Designing a nanobody against thioredoxin

The target is a thioredoxin from Kickxellomycotina, possibly one domain of the protein: MRFSQRRLYSSKGGQVLEATEANFEKDVLESPVPTVVDFYADWCGPCKMLGPIIEKAVKKDARVNLAKVNVDENLTLASDYKITSLPTVVGFRNGEPVAAFVGMRPPAAVEEFIQSIATDTEK

The starting binder is a nanobody: QVQLVESGGALVQPGGSLRLSCAASGFTSDNLTYRWYRQAPGKEREWVAGMIVVISYTSYEDSVKGRFTISRDDARNTVYLQMNSLKPEDTAVYYCNVFRGKDYWGQGTQVTVSS

Computed backbone of the complex, before any changes:
């Protein structure tokens, strides 16, 4: 009949989750809502500064979700997307990457990135 | 000055090949997404292929997958679209697009596939 609890997450937008190799396909790739993925590590100073900025922007826009991926705990996932520098932020829409950036960015630039992922333009 | 210049469009027979080039200037960062779009007469512009530079990710619209290949020459800041096994439905003006906070467009190059 209707959606499971996990699909309610996917359909709402503005959600923040920790993504792993175990849930990435279901919660990110299969999400009907575009997702911004923040690849980070606990030792990464710039990641600690960028993470809160992205969270705030995602909750403000609410048209996309935020998935945070710890690369040290998800080596295969990081390798699959060729994550070689941190922080790396990748926008997903319809199960595929559509844009990305590396490094710190000011809040206005993060908001612009999220807007571009949230639009209804195909790829 | 930000500038995109496409080239390589031509008239070609079905089954033929072409390589399109997009020379990009005025961009100073690898935080770029390159895209190819096309627009046939009387139709809406459609996405064809894309490349996200920082993660070396390439993607293709279903009808061109396996026939078209996007690539980049880092030294020349030039993106290519290799088009093989061309079909009449590939006839269009092809546009290069760079996304960096907003969309930047070239003027387009005409590809015509006709026997």
């Amino acid at each position: 009949m209707r959606f499971s609890q996990r699909r309610l997450y996917s359909s709402k937008g503005g959600q923040v989750l920790e993504a792993t190799e175990a849930n990435f396909e279901k919660d990110v790739l299969e999400s009907p809502v575009p997702t911004v993925v923040d690849f980070y590590a606990d030792w990464c100073g710039p990641c600690k500064m960028l993470g809160p900025i992205i969270e705030k922007a995602v909750k403000k826009d609410a048209r996309v979700n935020l998935a945070k991926v710890n690369v040290d705990e998800n080596l295969t996932l990081a390798s699959d997307y060729k994550i070689t520098s941190l922080p790396t932020v990748v926008g997903f829409r319809n199960g595929e990457p559509v844009a990305a950036f590396v490094g710190m960015r000011p809040p206005a630039a993060v908001e612009e990135f999220i807007q571009s992922i949230a639009t209804d333009t195909e790829k | 000055q930000v500038q995109l210049v496409e080239s390589g469009g031509a008239l070609v027979q079905p089954g033929g090949s072409l390589r399109l080039s997009c020379a990009a200037s005025g961009f100073t960062s690898d935080n770029l997404t390159y895209r190819w779009y096309r627009q046939a007469p009387g139709k809406e512009r459609e996405w064809v292929a894309g490349m996200i530079v920082v993660i070396s990710y390439t993607s293709y619209e279903d009808s061109v997958k396996g026939r078209f290949t996007i690539s980049r020459d880092d030294a020349r800041n030039t993106v290519y679209l290799q088009m093989n096994s061309l079909k009449p439905e590939d006839t269009a003006v092809y546009y290069c697009n760079v996304f960096r906070g907003k969309d930047y467009w070239g003027q387009g190059t005409q590809v015509t596939v006709s026997s």

The site centres on a largely hydrophobic target strand, P97 to V102, with R105 in a nearby loop and a helix bearing A109, E112, F113 and S116. Numbering is sequential along each chain and follows no antibody scheme.

The binder's CDR2 lays I52, V54 and Y57 along this strand, with I55 against target V90. N31 in CDR1 meets the strand's end, and F99 in CDR3 rests on target S116. All structures here, and all gains and losses, are computed estimates rather than measurements.

The first variant changes the binder's N to E at position 31, I to Y at 52 and F to G at 99. It comes out far behind the start in the prediction. Originally, N31 touches target F101 and hydrogen-bonds to the V102 backbone, I52 covers target P97 to A100, and F99 meets the helix. The variant cannot be placed reliably, so no single mutation can be blamed.

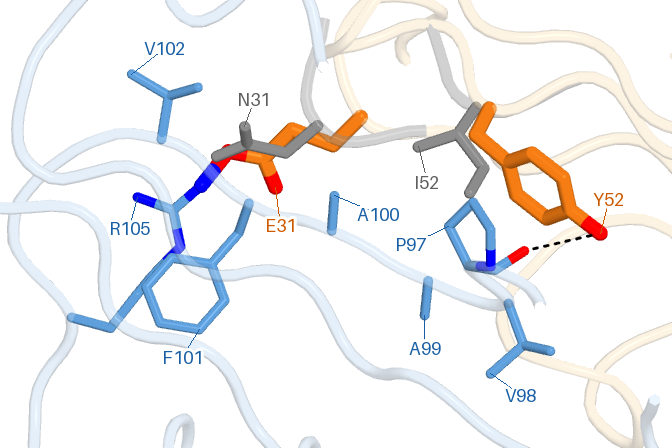
I to Y at 52 and N to E at 31, old side chains gray and new orange, with target P97 to V102 and R105 in blue. Only one of the repeated predictions is pictured each time, with dashes for its possible hydrogen bonds; the text follows the consensus of the predictions, so the two can differ.

With I to Q at position 52 alone, predicted binding is much weaker. Isoleucine lies against target P97, V98, A99 and A100, whereas glutamine yields no dependable pose. A polar amide probably suits this nonpolar patch poorly.

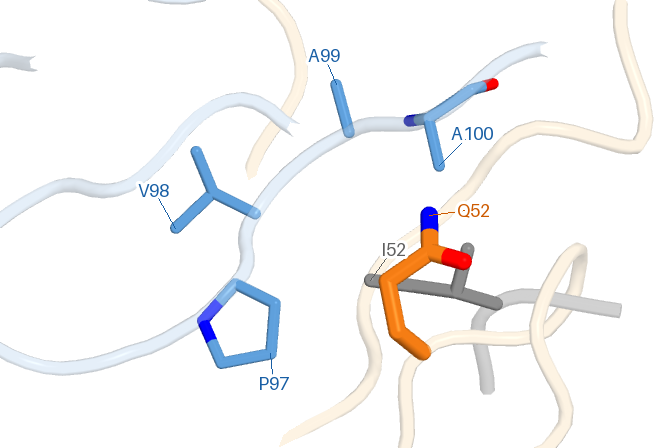
I to Q at 52, beside target P97 to A100.

Combining I to Y at position 55 with F to E at 99 is predicted to be strongly deleterious. The old residues contact target V90 and S116 respectively, and the new arrangement is uncertain. Either added bulk at 55 or a charge replacing the ring at 99 could be responsible.

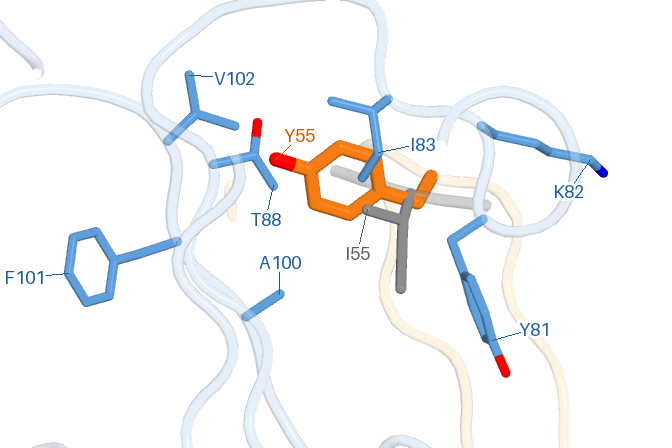
I to Y at 55, overlaid on the earlier pose near target Y81, K82 and T88.

Next come I to Y at position 52, S to Y at 56 and S to K at 59, and the modelled interface deteriorates sharply. The serines only graze target K82 and E96, so suspicion falls on the closely packed binder I52. Without a trustworthy pose, that remains an inference.

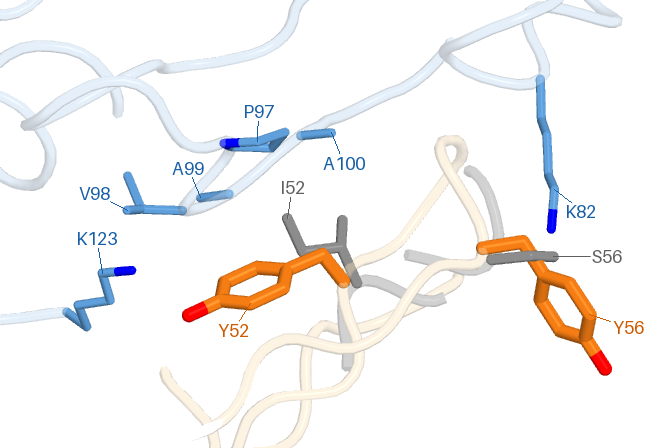
I to Y at 52 and S to Y at 56, overlaid on the earlier pose near target K82 and P97 to A100.

R to M at position 35 leaves the binder far behind in the prediction. The arginine only brushes target V98, yet with methionine no convincing complex forms in the model. That light contact does not explain so large a loss.

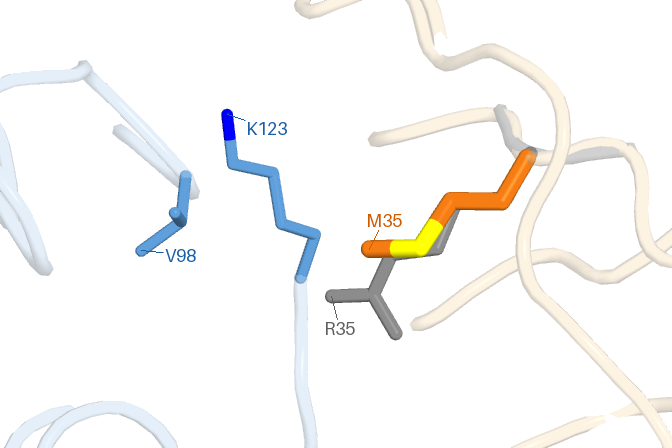
R to M at 35, overlaid on the earlier pose near target V98 and K123.

Pairing T to I at position 33 with R to W at 35 makes predicted binding much weaker. Binder T33 lightly touches target V98 to A100, and R35 sits by the same strand. Both become more hydrophobic and the pose becomes unreliable, suggesting that a nonpolar strand does not welcome nonpolar partners everywhere.

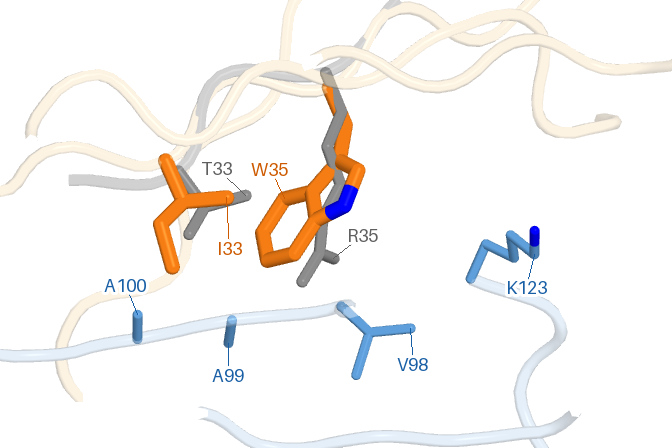
R to W at 35 and T to I at 33, overlaid on the earlier pose near target V98 to A100.

A variant with R to K at position 35, I to R at 52 and G to S at 101 falls far behind in the prediction, with no settled placement. Lysine keeps the charge at 35, and the glycine hardly touches target E112. Arginine at 52, bringing charge to the nonpolar patch, is a plausible but unisolated cause.

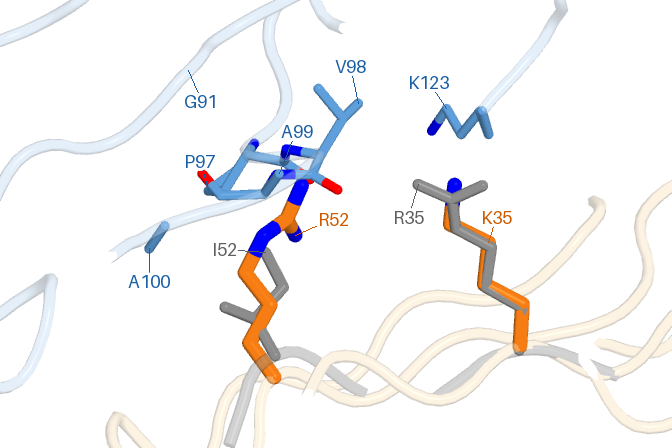
I to R at 52 and R to K at 35, overlaid on the earlier pose near target P97 to A100.

Changing I to D at position 55 and F to L at 99 is predicted to be highly deleterious. The new contacts cannot be read with confidence. Aspartate may be costly beside hydrophobic target V90, and leucine may not reproduce the ring's fit against target S116.

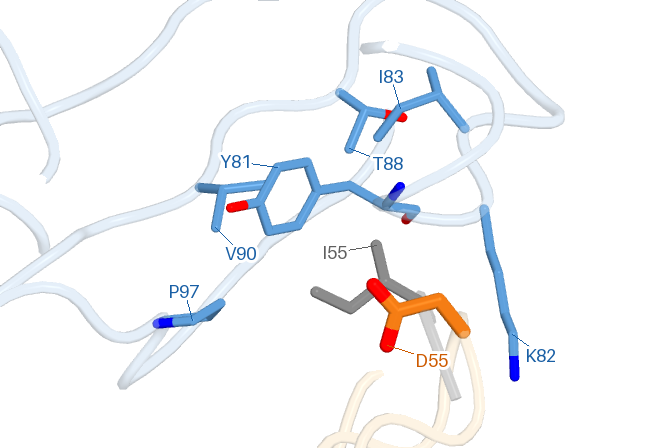
I to D at 55, overlaid on the earlier pose near target Y81, T88 and V90.

On its own, T to I at position 33 weakens predicted binding. Isoleucine presses against target A99 where threonine only skims the strand, so closer packing need not help. The loss is milder than in the earlier pair, which suggests that tryptophan at 35 adds harm there.

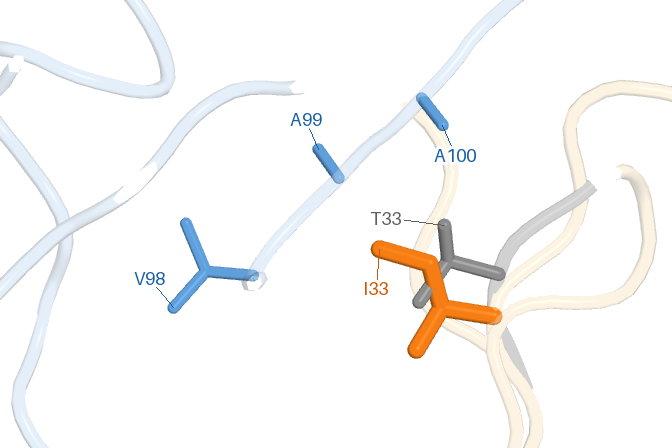
T to I at 33, beside target V98, A99 and A100.

N to D at position 31 is predicted to be beneficial. Aspartate keeps the contact with target F101 and trades the hydrogen bond to the V102 backbone for a salt bridge with target R105. Adding a complementary charge at nearly the same size probably accounts for the gain. This becomes the best design so far, and D31 is carried forward.

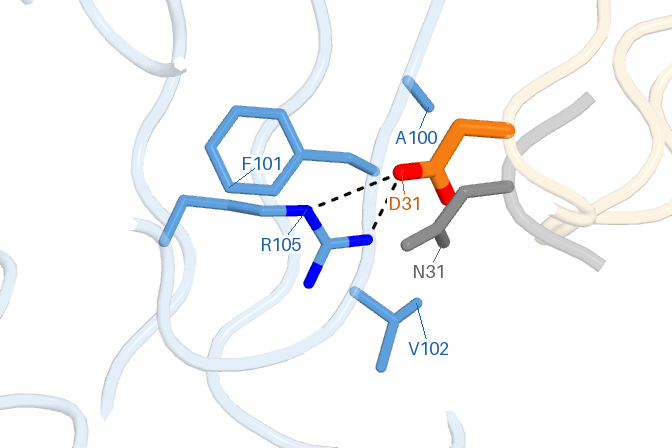
N to D at 31, beside target F101, V102 and R105.

On this new background, I to S at position 52, S to D at 56 and F to Y at 99 make predicted binding far weaker. No reliable pose emerges. Serine offers little to cover target P97 to A100, although the acid near target K82 or the added hydroxyl near target A99 and S116 may also matter.

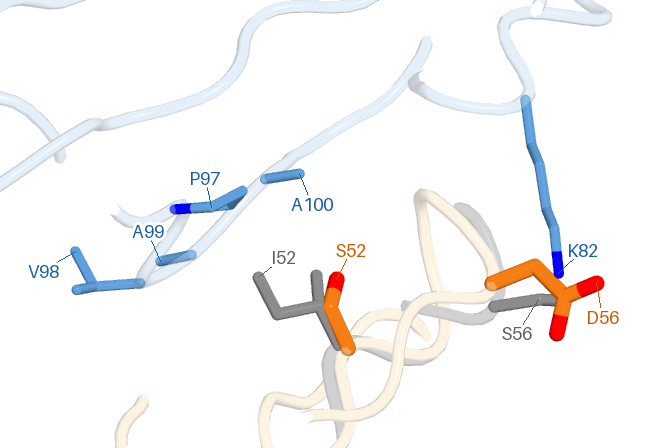
I to S at 52 and S to D at 56, overlaid on the earlier pose near target K82 and P97 to A100.

With D to I at position 31, Y to E at 57 and F to L at 99, the modelled interface deteriorates greatly. Position 31 loses target F101 and R105, position 57 exchanges packing on target P97 for a salt bridge to K82, and L99 keeps target S116 but loses A99. Binder R35 also loses a hydrogen bond to the target V98 backbone. Gains elsewhere, including a salt bridge from binder R100 to target E112, evidently do not compensate.

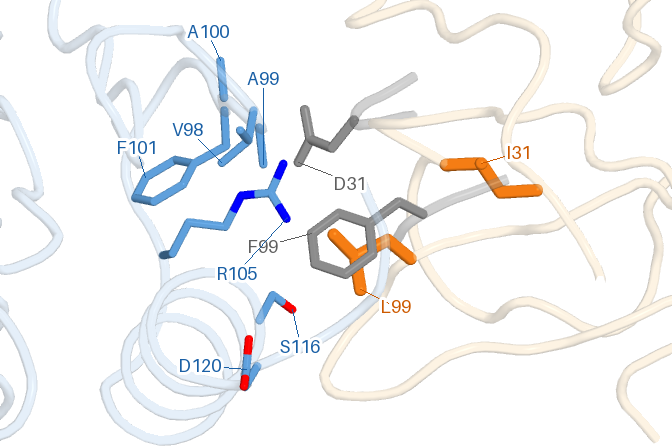
F to L at 99 and D to I at 31, with target A99, F101, R105 and S116.

Mutating I to T at position 52, S to A at 56 and Y to K at 57 puts the variant far behind in the prediction. Binder I52 and Y57 both lean on target P97, and their replacements leave the pose in doubt. Threonine is branched like isoleucine but smaller and more polar, so lost hydrophobic cover is a possible cause.

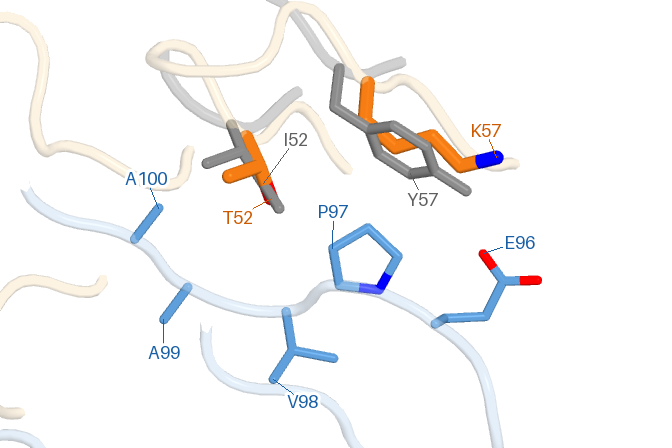
I to T at 52 and Y to K at 57, beside target E96 to A100.

With T to I at position 58 and G to L at 101, the modelled interface improves. Position 58 has no persistent target contact before or after. Glycine at 101 just grazes target S116, whereas leucine packs against target A109. This added contact on the helix is the likelier cause, though neither mutation is tested alone. Both join D31 in the best design so far.

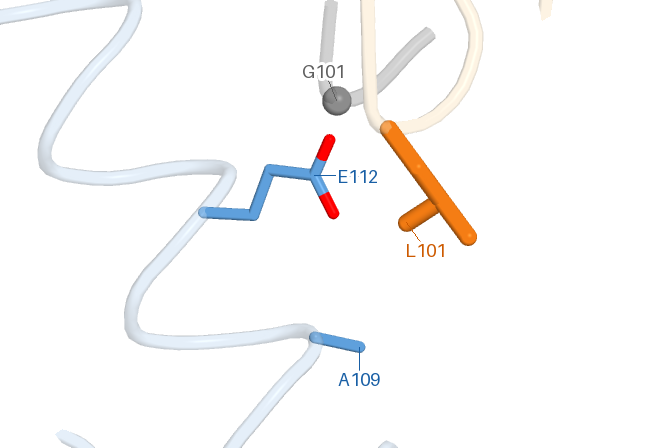
G to L at 101 near target A109 and E112, with the old binder overlaid on the new pose.

The variant with D to F at position 31, V to A at 54 and D to E at 103 comes out ahead in the prediction. F31 gives up the salt bridge but lies against target F101 and F113, an aromatic among aromatics, while binder D30 takes over the pairing with target R105. A54 touches target A100 and F101, where valine touches A100 and V102. E103 moves near the like-charged target D120, hardly an obvious benefit.

Meanwhile, binder T33 replaces R35 in hydrogen-bonding to the target V98 backbone, binder I55 moves from target V90 to A100, and binder F99 loses target F113. Credit cannot be divided among the three mutations, and all are carried forward.

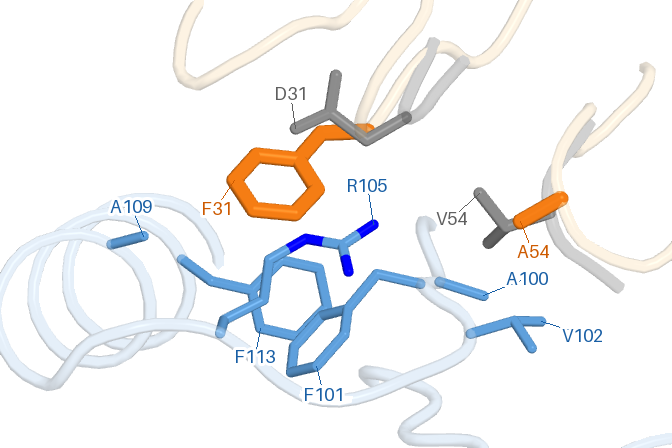
D to F at 31 and V to A at 54 near target A100, F101, R105 and F113, with the old binder overlaid on the new pose.

F to D at position 31 together with F to D at 99 gives much weaker predicted binding. The pose shifts, and D31 reclaims target R105 from binder D30. D99 scarcely reaches target A99, where phenylalanine covers A99, S116 and D120. Since aspartate at 31 serves well earlier, losing the ring at 99 is probably the greater cost.

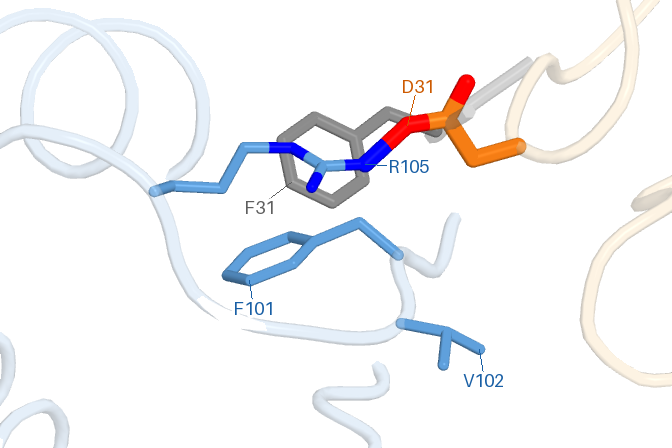
F to D at 31 near target F101, V102 and R105, with the old binder overlaid on the new pose.

The best design overall carries F31, A54, I58, L101 and E103. Its modelled interface is confident, and it comes out far ahead of the start in the prediction: QVQLVESGGALVQPGGSLRLSCAASGFTSDFLTYRWYRQAPGKEREWVAGMIVAISYISYEDSVKGRFTISRDDARNTVYLQMNSLKPEDTAVYYCNVFRLKEYWGQGTQVTVSS

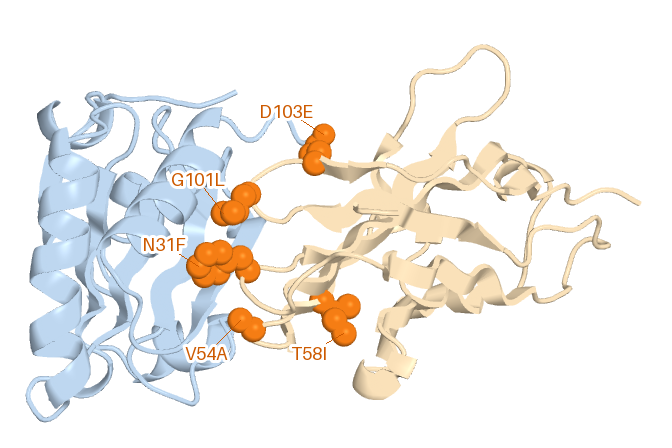
The final complex, target pale blue and binder pale orange, with side chains that differ from the start as orange spheres.

The predictions favor hydrophobic cover for the target's P97 to F101 strand, supplied by binder I52 along with A54, I55 and Y57. At binder position 31 they favor either aspartate pairing with target R105 or, in the best design, phenylalanine against target F101 and F113 while binder D30 supplies the charge. Along the target helix, they favor keeping binder F99 and probably a leucine at 101.

They also favor retaining binder T33 and R35, which finally form a hydrogen bond to the target V98 backbone and a salt bridge with target D120, respectively. The changes to avoid are hydrophobic replacements at those two positions and polar ones at 52. Bulky residues at 52 and any replacement of F99 also look unfavorable, although those appear only in combination with other mutations.